# Designing a minibinder against a Pseudoalteromonas carboxyltransferase domain

The target is a carboxyltransferase domain-containing protein from Pseudoalteromonas. Its site spans several strands and loops, mixing nonpolar, polar and charged residues.

Target sequence, possibly a single domain: MTNNKTYILGERALVIEIAQSTLTPQQQNKLFALHTWMREQKVFIDIVPAKTTITGYLMHSQDPEFWLEQMQVAWENIEPQEFKPTTHEIITHYGGQYGPDLEEVAQLLTLSAAQVIELHSSCTYQVKFLGFLPGFAYLGDLDKQLQLPRLASPRTHVPKGSVAIAEDLTAIYPSESPGGWRLIGHTSTNLFDHQLDTPSIFQPGDIVKFIPSKESAC

Starting minibinder, 94 residues: GRRRFRRFLVDGRGPREIFEQLRDQLREDEEEYPDLVRYNPEFRRLNRRDRDMIRFLLDELDEMGPDHDGDFIVEIPEDDPRMIQAMRDIELFG

The predicted pose of the binder on its target:
Amino acid sequence: MTNNKTYILGERALVIEIAQSTLTPQQQNKLFALHTWMREQKVFIDIVPAKTTITGYLMHSQDPEFWLEQMQVAWENIEPQEFKPTTHEIITHYGGQYGPDLEEVAQLLTLSAAQVIELHSSCTYQVKFLGFLPGFAYLGDLDKQLQLPRLASPRTHVPKGSVAIAEDLTAIYPSESPGGWRLIGHTSTNLFDHQLDTPSIFQPGDIVKFIPSKESAC
Amino acid sequence: GRRRFRRFLVDGRGPREIFEQLRDQLREDEEEYPDLVRYNPEFRRLNRRDRDMIRFLLDELDEMGPDHDGDFIVEIPEDDPRMIQAMRDIELFG
Repeated sequence: MTNNKTYILGERALVIEIAQSTLTPQQQNKLFALHTWMREQKVFIDIVPAKTTITGYLMHSQDPEFWLEQMQVAWENIEPQEFKPTTHEIITHYGGQYGPDLEEVAQLLTLSAAQVIELHSSCTYQVKFLGFLPGFAYLGDLDKQLQLPRLASPRTHVPKGSVAIAEDLTAIYPSESPGGWRLIGHTSTNLFDHQLDTPSIFQPGDIVKFIPSKESAC
Repeated sequence: GRRRFRRFLVDGRGPREIFEQLRDQLREDEEEYPDLVRYNPEFRRLNRRDRDMIRFLLDELDEMGPDHDGDFIVEIPEDDPRMIQAMRDIELFG
């Protein structure tokens, strides 16, 4: 018995939804494998993964009830995708002007700033999906000790390269934007280049590690 | 009834200003990089879907009045999968 449901939304959108707020690594890799399987069937005009769902928009020639059943069977039997992912090491300046929320994050969590940095930088993160801004990759899973809700009052200007946390995720802002995630650091790494065939350096399944610079404030 | 809705809480202070800035950013990217929007699936998917959702949220805020500055609930029909997915992603907007 799985903790998922598959259903038709509207006339032609097939959805698998995992009934959890955070996927296990095995579930995440099964979702990646299902995405690949869906692409290989060549019956979807678009396939949209998200945090705990994947949605396939069927071609009009295809029977939704048949493909719903096929998708459910595929999910039940599919092995988690084996990866040889790209690993990205991201030099990160924590705290001070680079991470204006680090001290508040530490206070809210009853940790020192150094402990926040150690917890954040000692983990490896997987790219779960892309969204929000071109090149914005949702990375997880953030250590439970670091999990906080977004800011109550989002800021109007988050600098490009800001390293941020919210809920069970971390991310790097690929460009200046408004935002409500808590800013703990900064990187000069260029994450998005519109002149490339693959503009974002991060792809789903990639591994990201944050490497504190010697100049980190704590 | 037969038409079912999903309810989403949009929380946070100053949601109109944030949504207006995101709308303007998405429009500026589209104008500055039209080929990227047109031919890059990642960029195209984000821009169109998110722009439509942001317009919807601004319309909902307009119905509440120009000075609304708090949480609000939107209802999206369950048979509107693009809007449901966009709203789920908005809960994660950085």

All structures and binding outcomes here are computed predictions, with no affinity measurements behind them.

## Round 1

The binder receives Glu17→Gln in helix 1, Glu42→Phe and Arg45→Met in helix 3, and Glu78→Tyr in a loop. The starting design cannot be placed reliably on the target, so the original contacts are unknown. The variant is predicted to associate less readily than the start, which is retained. Its placement is also uncertain, leaving the result unexplained.

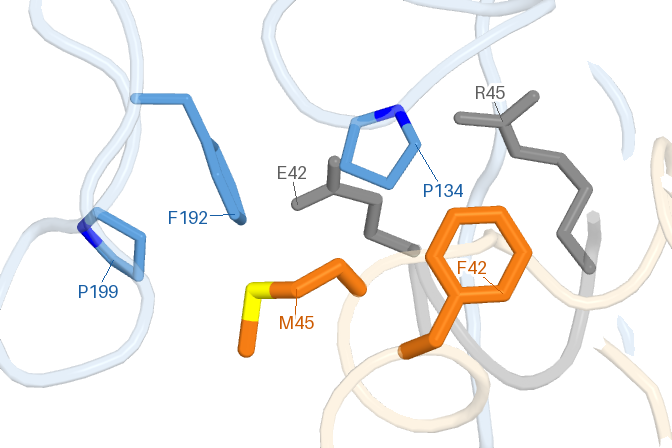
Arg45→Met and Glu42→Phe near target Pro134, Phe192 and Pro199, with the old binder laid onto the new pose, old side chains gray, new ones orange and target residues blue. Here and below, any dashes link polar atoms that lie close in one sampled model; some don't hold up in repeat predictions, and the text doesn't count them.

## Round 2

Arg6→His in strand 1, Asn40→Ile in a loop, Leu46→Ser in helix 3 and Phe93→Gln in helix 4 likewise replace residues with unknown partners. They leave the predicted hold looser than that of the start and are dropped. No dependable pose emerges to show why.

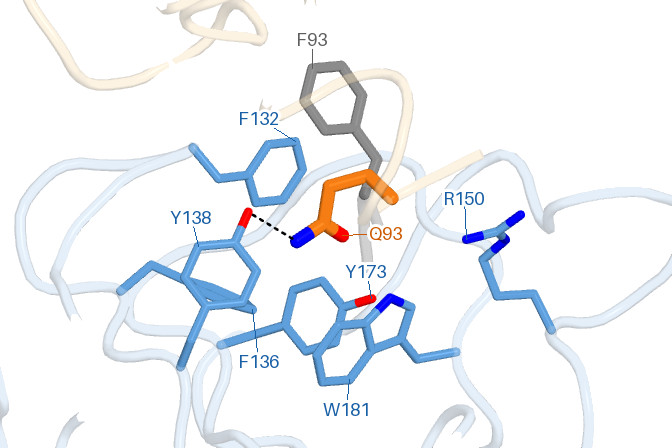
Phe93→Gln among target Phe132, Phe136, Tyr173 and Trp181.

## Round 3

Tyr39→Arg changes helix 2 of the still unplaced starting design. The mutation is predicted to enhance binding, giving a new best design so far. The binder now has a defined pose, in which its arginine hydrogen-bonds to the backbone of target His194 and Leu196 and forms a salt bridge with Asp197. A long, positive hydrogen-bond donor probably anchors this target loop as tyrosine cannot.

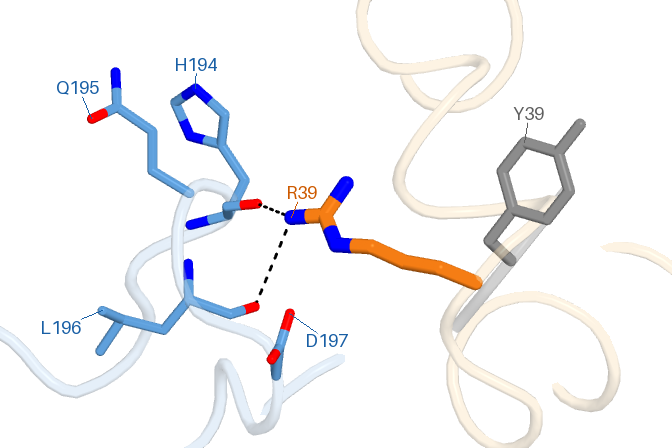
Tyr39→Arg beside target His194, Gln195, Leu196 and Asp197.

## Round 4

Gly14→His alters a binder loop residue with no persistent target contact. The variant is predicted to bind worse than the best design so far and is discarded. Histidine finds no steady partner either, while hydrogen bonds from binder Gln25 to target Ser175 and binder Glu78 to target Gly10 disappear. The effect may be indirect, through loop shape.

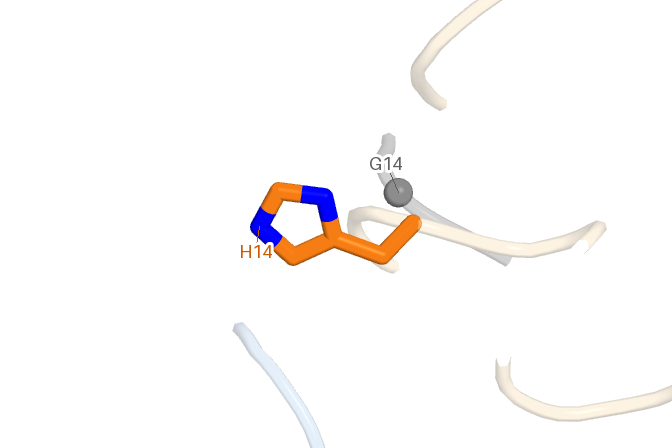
Gly14→His, with no target residue close enough to draw.

## Round 5

Asp89→Ala removes a helix 4 carboxylate from a residue that only grazes target Ala50. The variant is predicted to associate far less readily than the best design so far, so aspartate stays. The pose becomes uncertain, a consequence that so faint a contact does not explain.

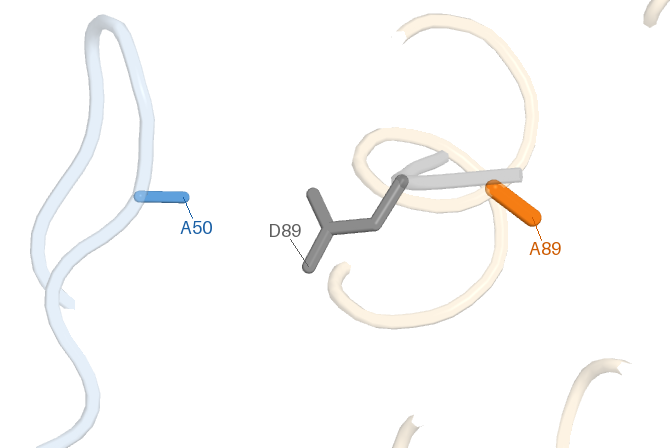
Asp89→Ala near target Ala50.

## Round 6

Glu42→Asp shortens a helix 3 side chain resting against target Leu130. It leaves the modelled hold looser than in the best design so far and is rejected. Aspartate merely brushes the target's Arg39, and the hydrogen bonds lost in round 4 vanish again. Since charge is unchanged, shorter reach or poorer helix formation may be responsible.

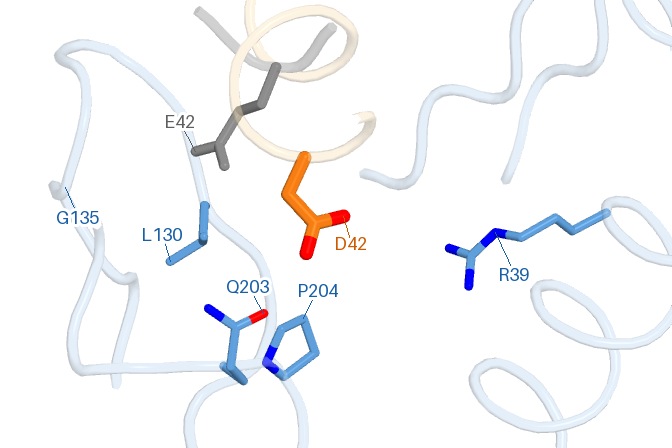
Glu42→Asp near target Arg39, Leu130 and Pro204.

## Round 7

Glu91→Tyr replaces a helix 4 residue in glancing contact with target Arg150. It is predicted to reduce binding greatly, and the best design so far stands. The variant cannot be placed with confidence; perhaps a rigid aromatic ring fits poorly here.

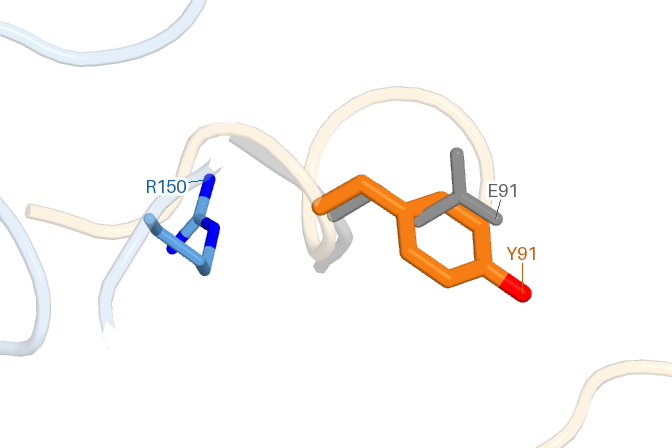
Glu91→Tyr beside target Arg150.

## Round 8

Tyr33→Phe changes a loop residue lying against target His194, and Ile84→Ser a helix 4 residue touching target Leu9. The variant is predicted to bind far worse than the best design so far, and neither mutation is kept. No reliable pose remains. Losing the tyrosine hydroxyl or the isoleucine's nonpolar bulk could each be the cause.

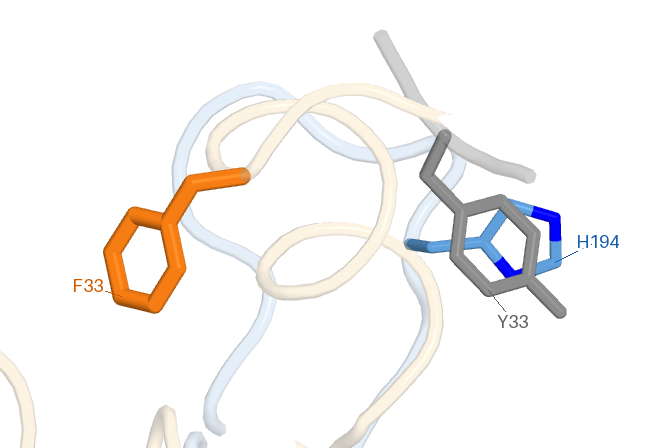
Tyr33→Phe near target His194, with the variant laid onto the earlier design's pose.

## Round 9

Leu92→Asp alters a helix 4 residue that nestles against target Lys51 and Tyr138 and hydrogen-bonds through its backbone to the latter. The variant is expected to associate far less readily than the best design so far, so leucine stays. The pose is no longer defined, plausibly because a short, charged group is costly to bury against an aromatic ring.

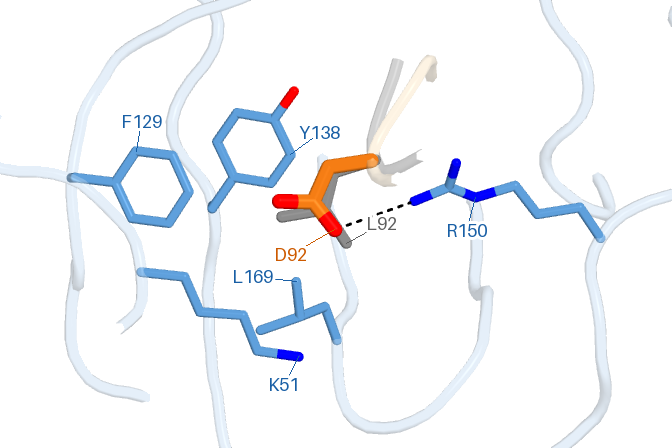
Leu92→Asp among target Lys51, Phe129, Tyr138 and Leu169.

## Round 10

Gly94→Leu changes the binder's C-terminal residue, whose backbone hydrogen-bonds to target Tyr173, Gly180 and Trp181. It leaves the predicted hold tighter and joins the best design so far.

Of those bonds, leucine keeps only that to Gly180. Binder Gln21 now meets target Thr156, and binder Asp50 and Ile90 meet target Phe132, although binder Glu78, Gln85 and Arg88 lose hydrogen bonds. The benefit may come from the whole binder settling differently.

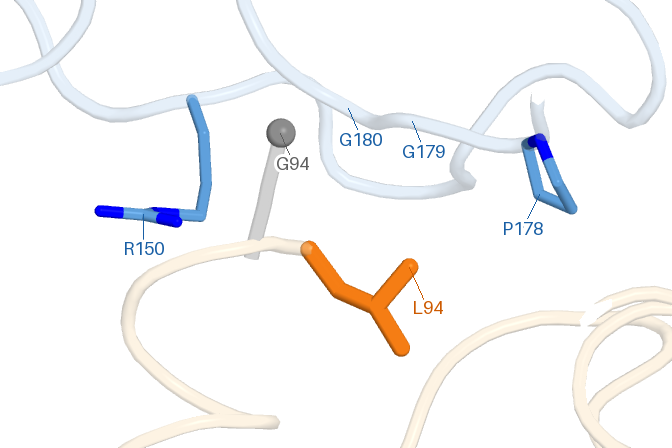
Gly94→Leu near target Arg150, Pro178 and Gly180, with the old binder laid onto the new pose.

## Round 11

Leu94→Gln puts a polar side chain on the residue bonded to target Gly180. It is predicted to reduce binding sharply, so the best design so far keeps leucine. The backbone bond survives and binder Gln85 gains a hydrogen bond to target Tyr57, but binder Gln25 leaves target Glu176 and Ser177. The nearby target prolines probably favor a nonpolar neighbor.

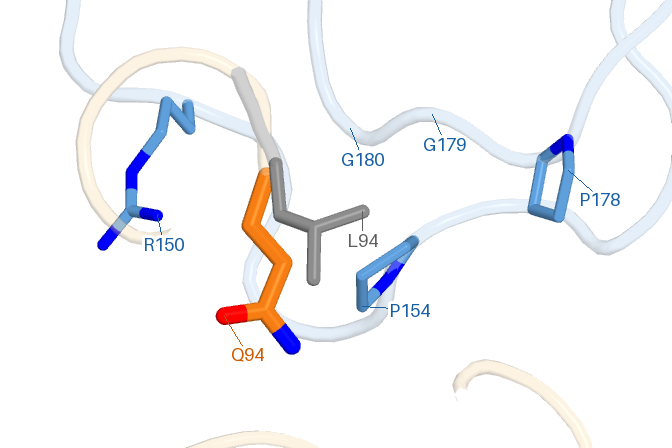
Leu94→Gln near target Pro154, Pro178 and Gly180.

## Round 12

Glu42→Trp replaces a residue now lacking a steady partner, while Pro81→Phe changes a helix 4 residue seated on target Leu9, Ala13 and Tyr57. The variant is predicted to bind worse than the best design so far and is set aside.

Tryptophan reaches target His35 and Pro204, phenylalanine keeps proline's partners, and binder Arg49 pairs with target Asp46. Binder Gln25 again loses its contacts. Either bulky ring might strain the fit despite the added contacts.

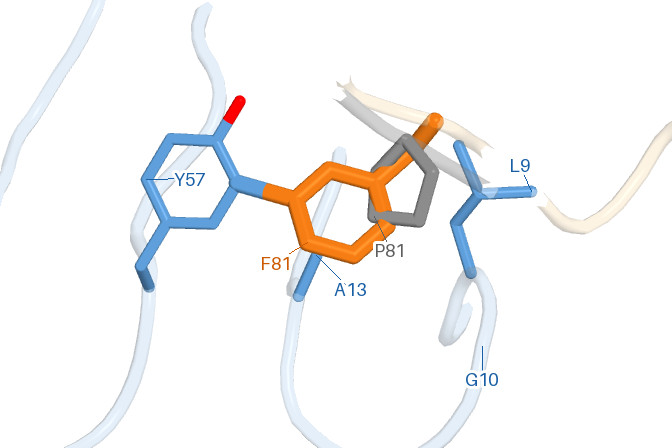
Pro81→Phe beside target Leu9, Ala13 and Tyr57.

## Round 13

Asp50→Ile changes a helix 3 residue against target Phe132, and Glu91→Leu the residue grazing target Arg150. The variant is predicted to associate more readily and becomes the best design so far.

Isoleucine stays on Phe132, while the leucine backbone hydrogen-bonds to Arg150. Binder Asn40, Leu46 and Arg49 gain contacts with target Asp197, Phe132 and Asp46 respectively, as binder Gln25 and Ile90 lose some. Hydrocarbon probably suits the phenyl ring better than carboxylate, and leucine may fit where tyrosine does not, but neither mutation is tested alone.

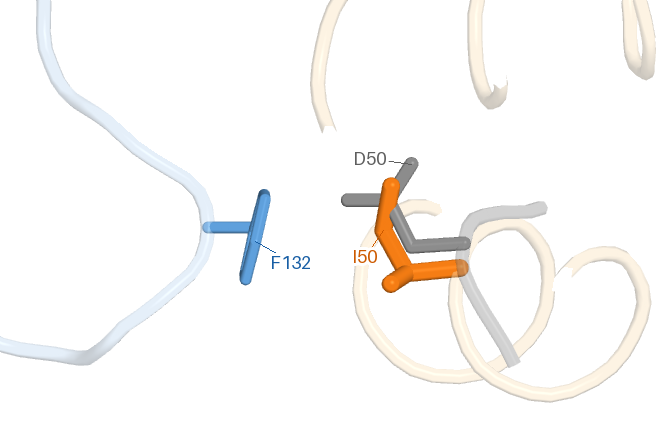
Asp50→Ile beside target Phe132.

## Round 14

Arg13→Gln, Asp29→Trp, Leu46→Met and Pro81→Leu come together. The original residues respectively contact target Ser153, Pro134, Phe132 and the Leu9 patch. The predicted hold remains about as it was, and the best design so far is unchanged.

Glutamine loses the backbone bond to Ser153, tryptophan adds target Phe192, methionine adds target Gly131, and leucine keeps proline's partners. Binder Gln25 gains hydrogen bonds while binder Gln85 loses them, so gains and losses may cancel.

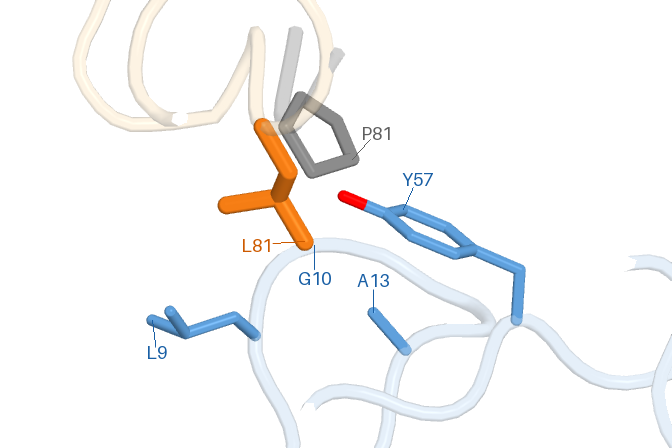
Pro81→Leu beside target Leu9, Ala13 and Tyr57.

## Round 15

Asp11→Arg and Gly14→His alter a loop, Val37→Phe helix 2, and Phe43→Leu helix 3. Beforehand, the aspartate skims target Ala152, the phenylalanine rests on target Pro134, and the others lack steady partners. The set is predicted to enhance binding over the best design so far and is carried forward.

Binder Phe37 and Leu36 now cover Pro134, and binder Leu43 meets target Phe132 and Pro199. Arginine makes only faint contact, and histidine nothing lasting. Better nonpolar packing is a plausible cause, though no mutation is isolated; histidine, unfavorable alone in round 4, may simply be carried along.

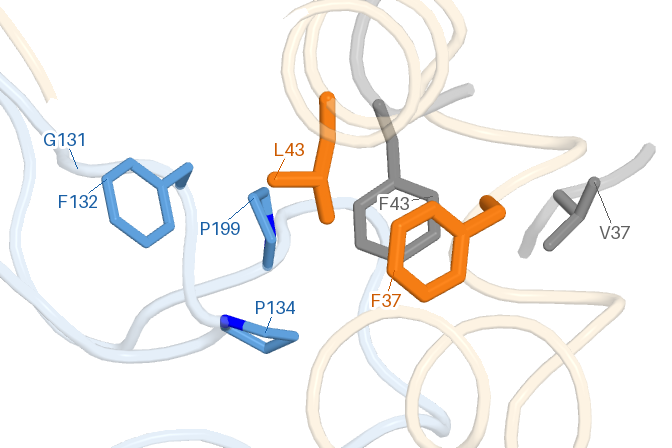
Phe43→Leu and Val37→Phe near target Phe132, Pro134 and Pro199.

## Round 16

Arg49→Val replaces a helix 3 residue salt-bridged to target Asp46. The variant is predicted to bind about as well as the best design so far, which keeps arginine. Valine has no lasting target contact, but binder Arg82 now pairs with Asp46, possibly compensating.

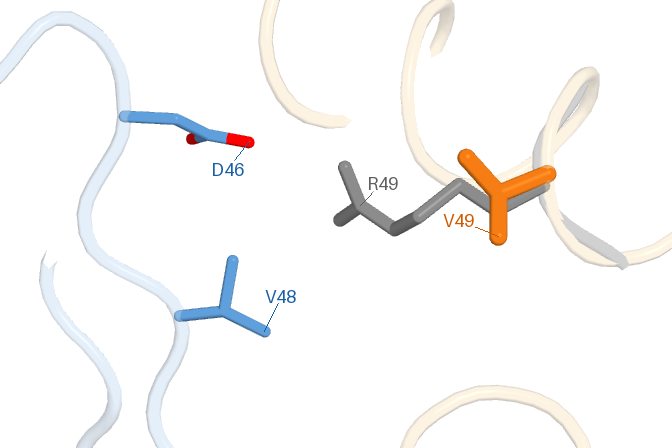
Arg49→Val near target Asp46 and Val48.

## The final design

The best design overall comes from round 15 and is predicted to bind far better than the start, with a confidently modelled interface. It carries Asp11→Arg, Gly14→His, Val37→Phe, Tyr39→Arg, Phe43→Leu, Asp50→Ile, Glu91→Leu and Gly94→Leu.

Final sequence: GRRRFRRFLVRGRHPREIFEQLRDQLREDEEEYPDLFRRNPELRRLNRRIRDMIRFLLDELDEMGPDHDGDFIVEIPEDDPRMIQAMRDILLFL

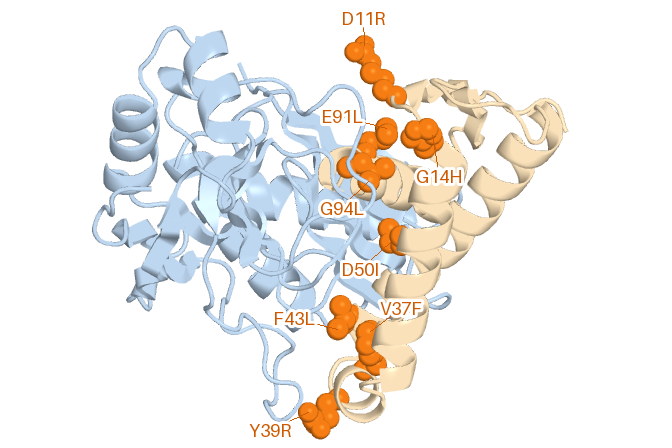
The final complex, with the target pale blue, the binder pale orange and side chains that differ from the start as orange spheres.

## What this target wants

The predictions favor nonpolar cover for the target loop bearing Phe132 and Pro134. Binder Leu22, Leu26, Leu43, Leu46, Ile50 and Phe93 surround the former, and binder Leu36 and Phe37 meet the latter.

Single mutations give the clearest evidence. They favor arginine at binder position 39, facing target Asp197 and the neighboring backbone, leucine at 92 against target Tyr138, and leucine at 94 beside target Pro154. Backbone hydrogen bonds from binder residues 91 to 94 also tie this end to target Arg150, Gly180 and Trp181.

In the binder, the predictions disfavor aspartate at 42 or 92, glutamine at 94, tyrosine at 91 and alanine at 89. The Arg49 salt bridge appears replaceable, whereas positions with only faint contacts can be sensitive, so added or lost contacts alone are a poor guide to predicted binding.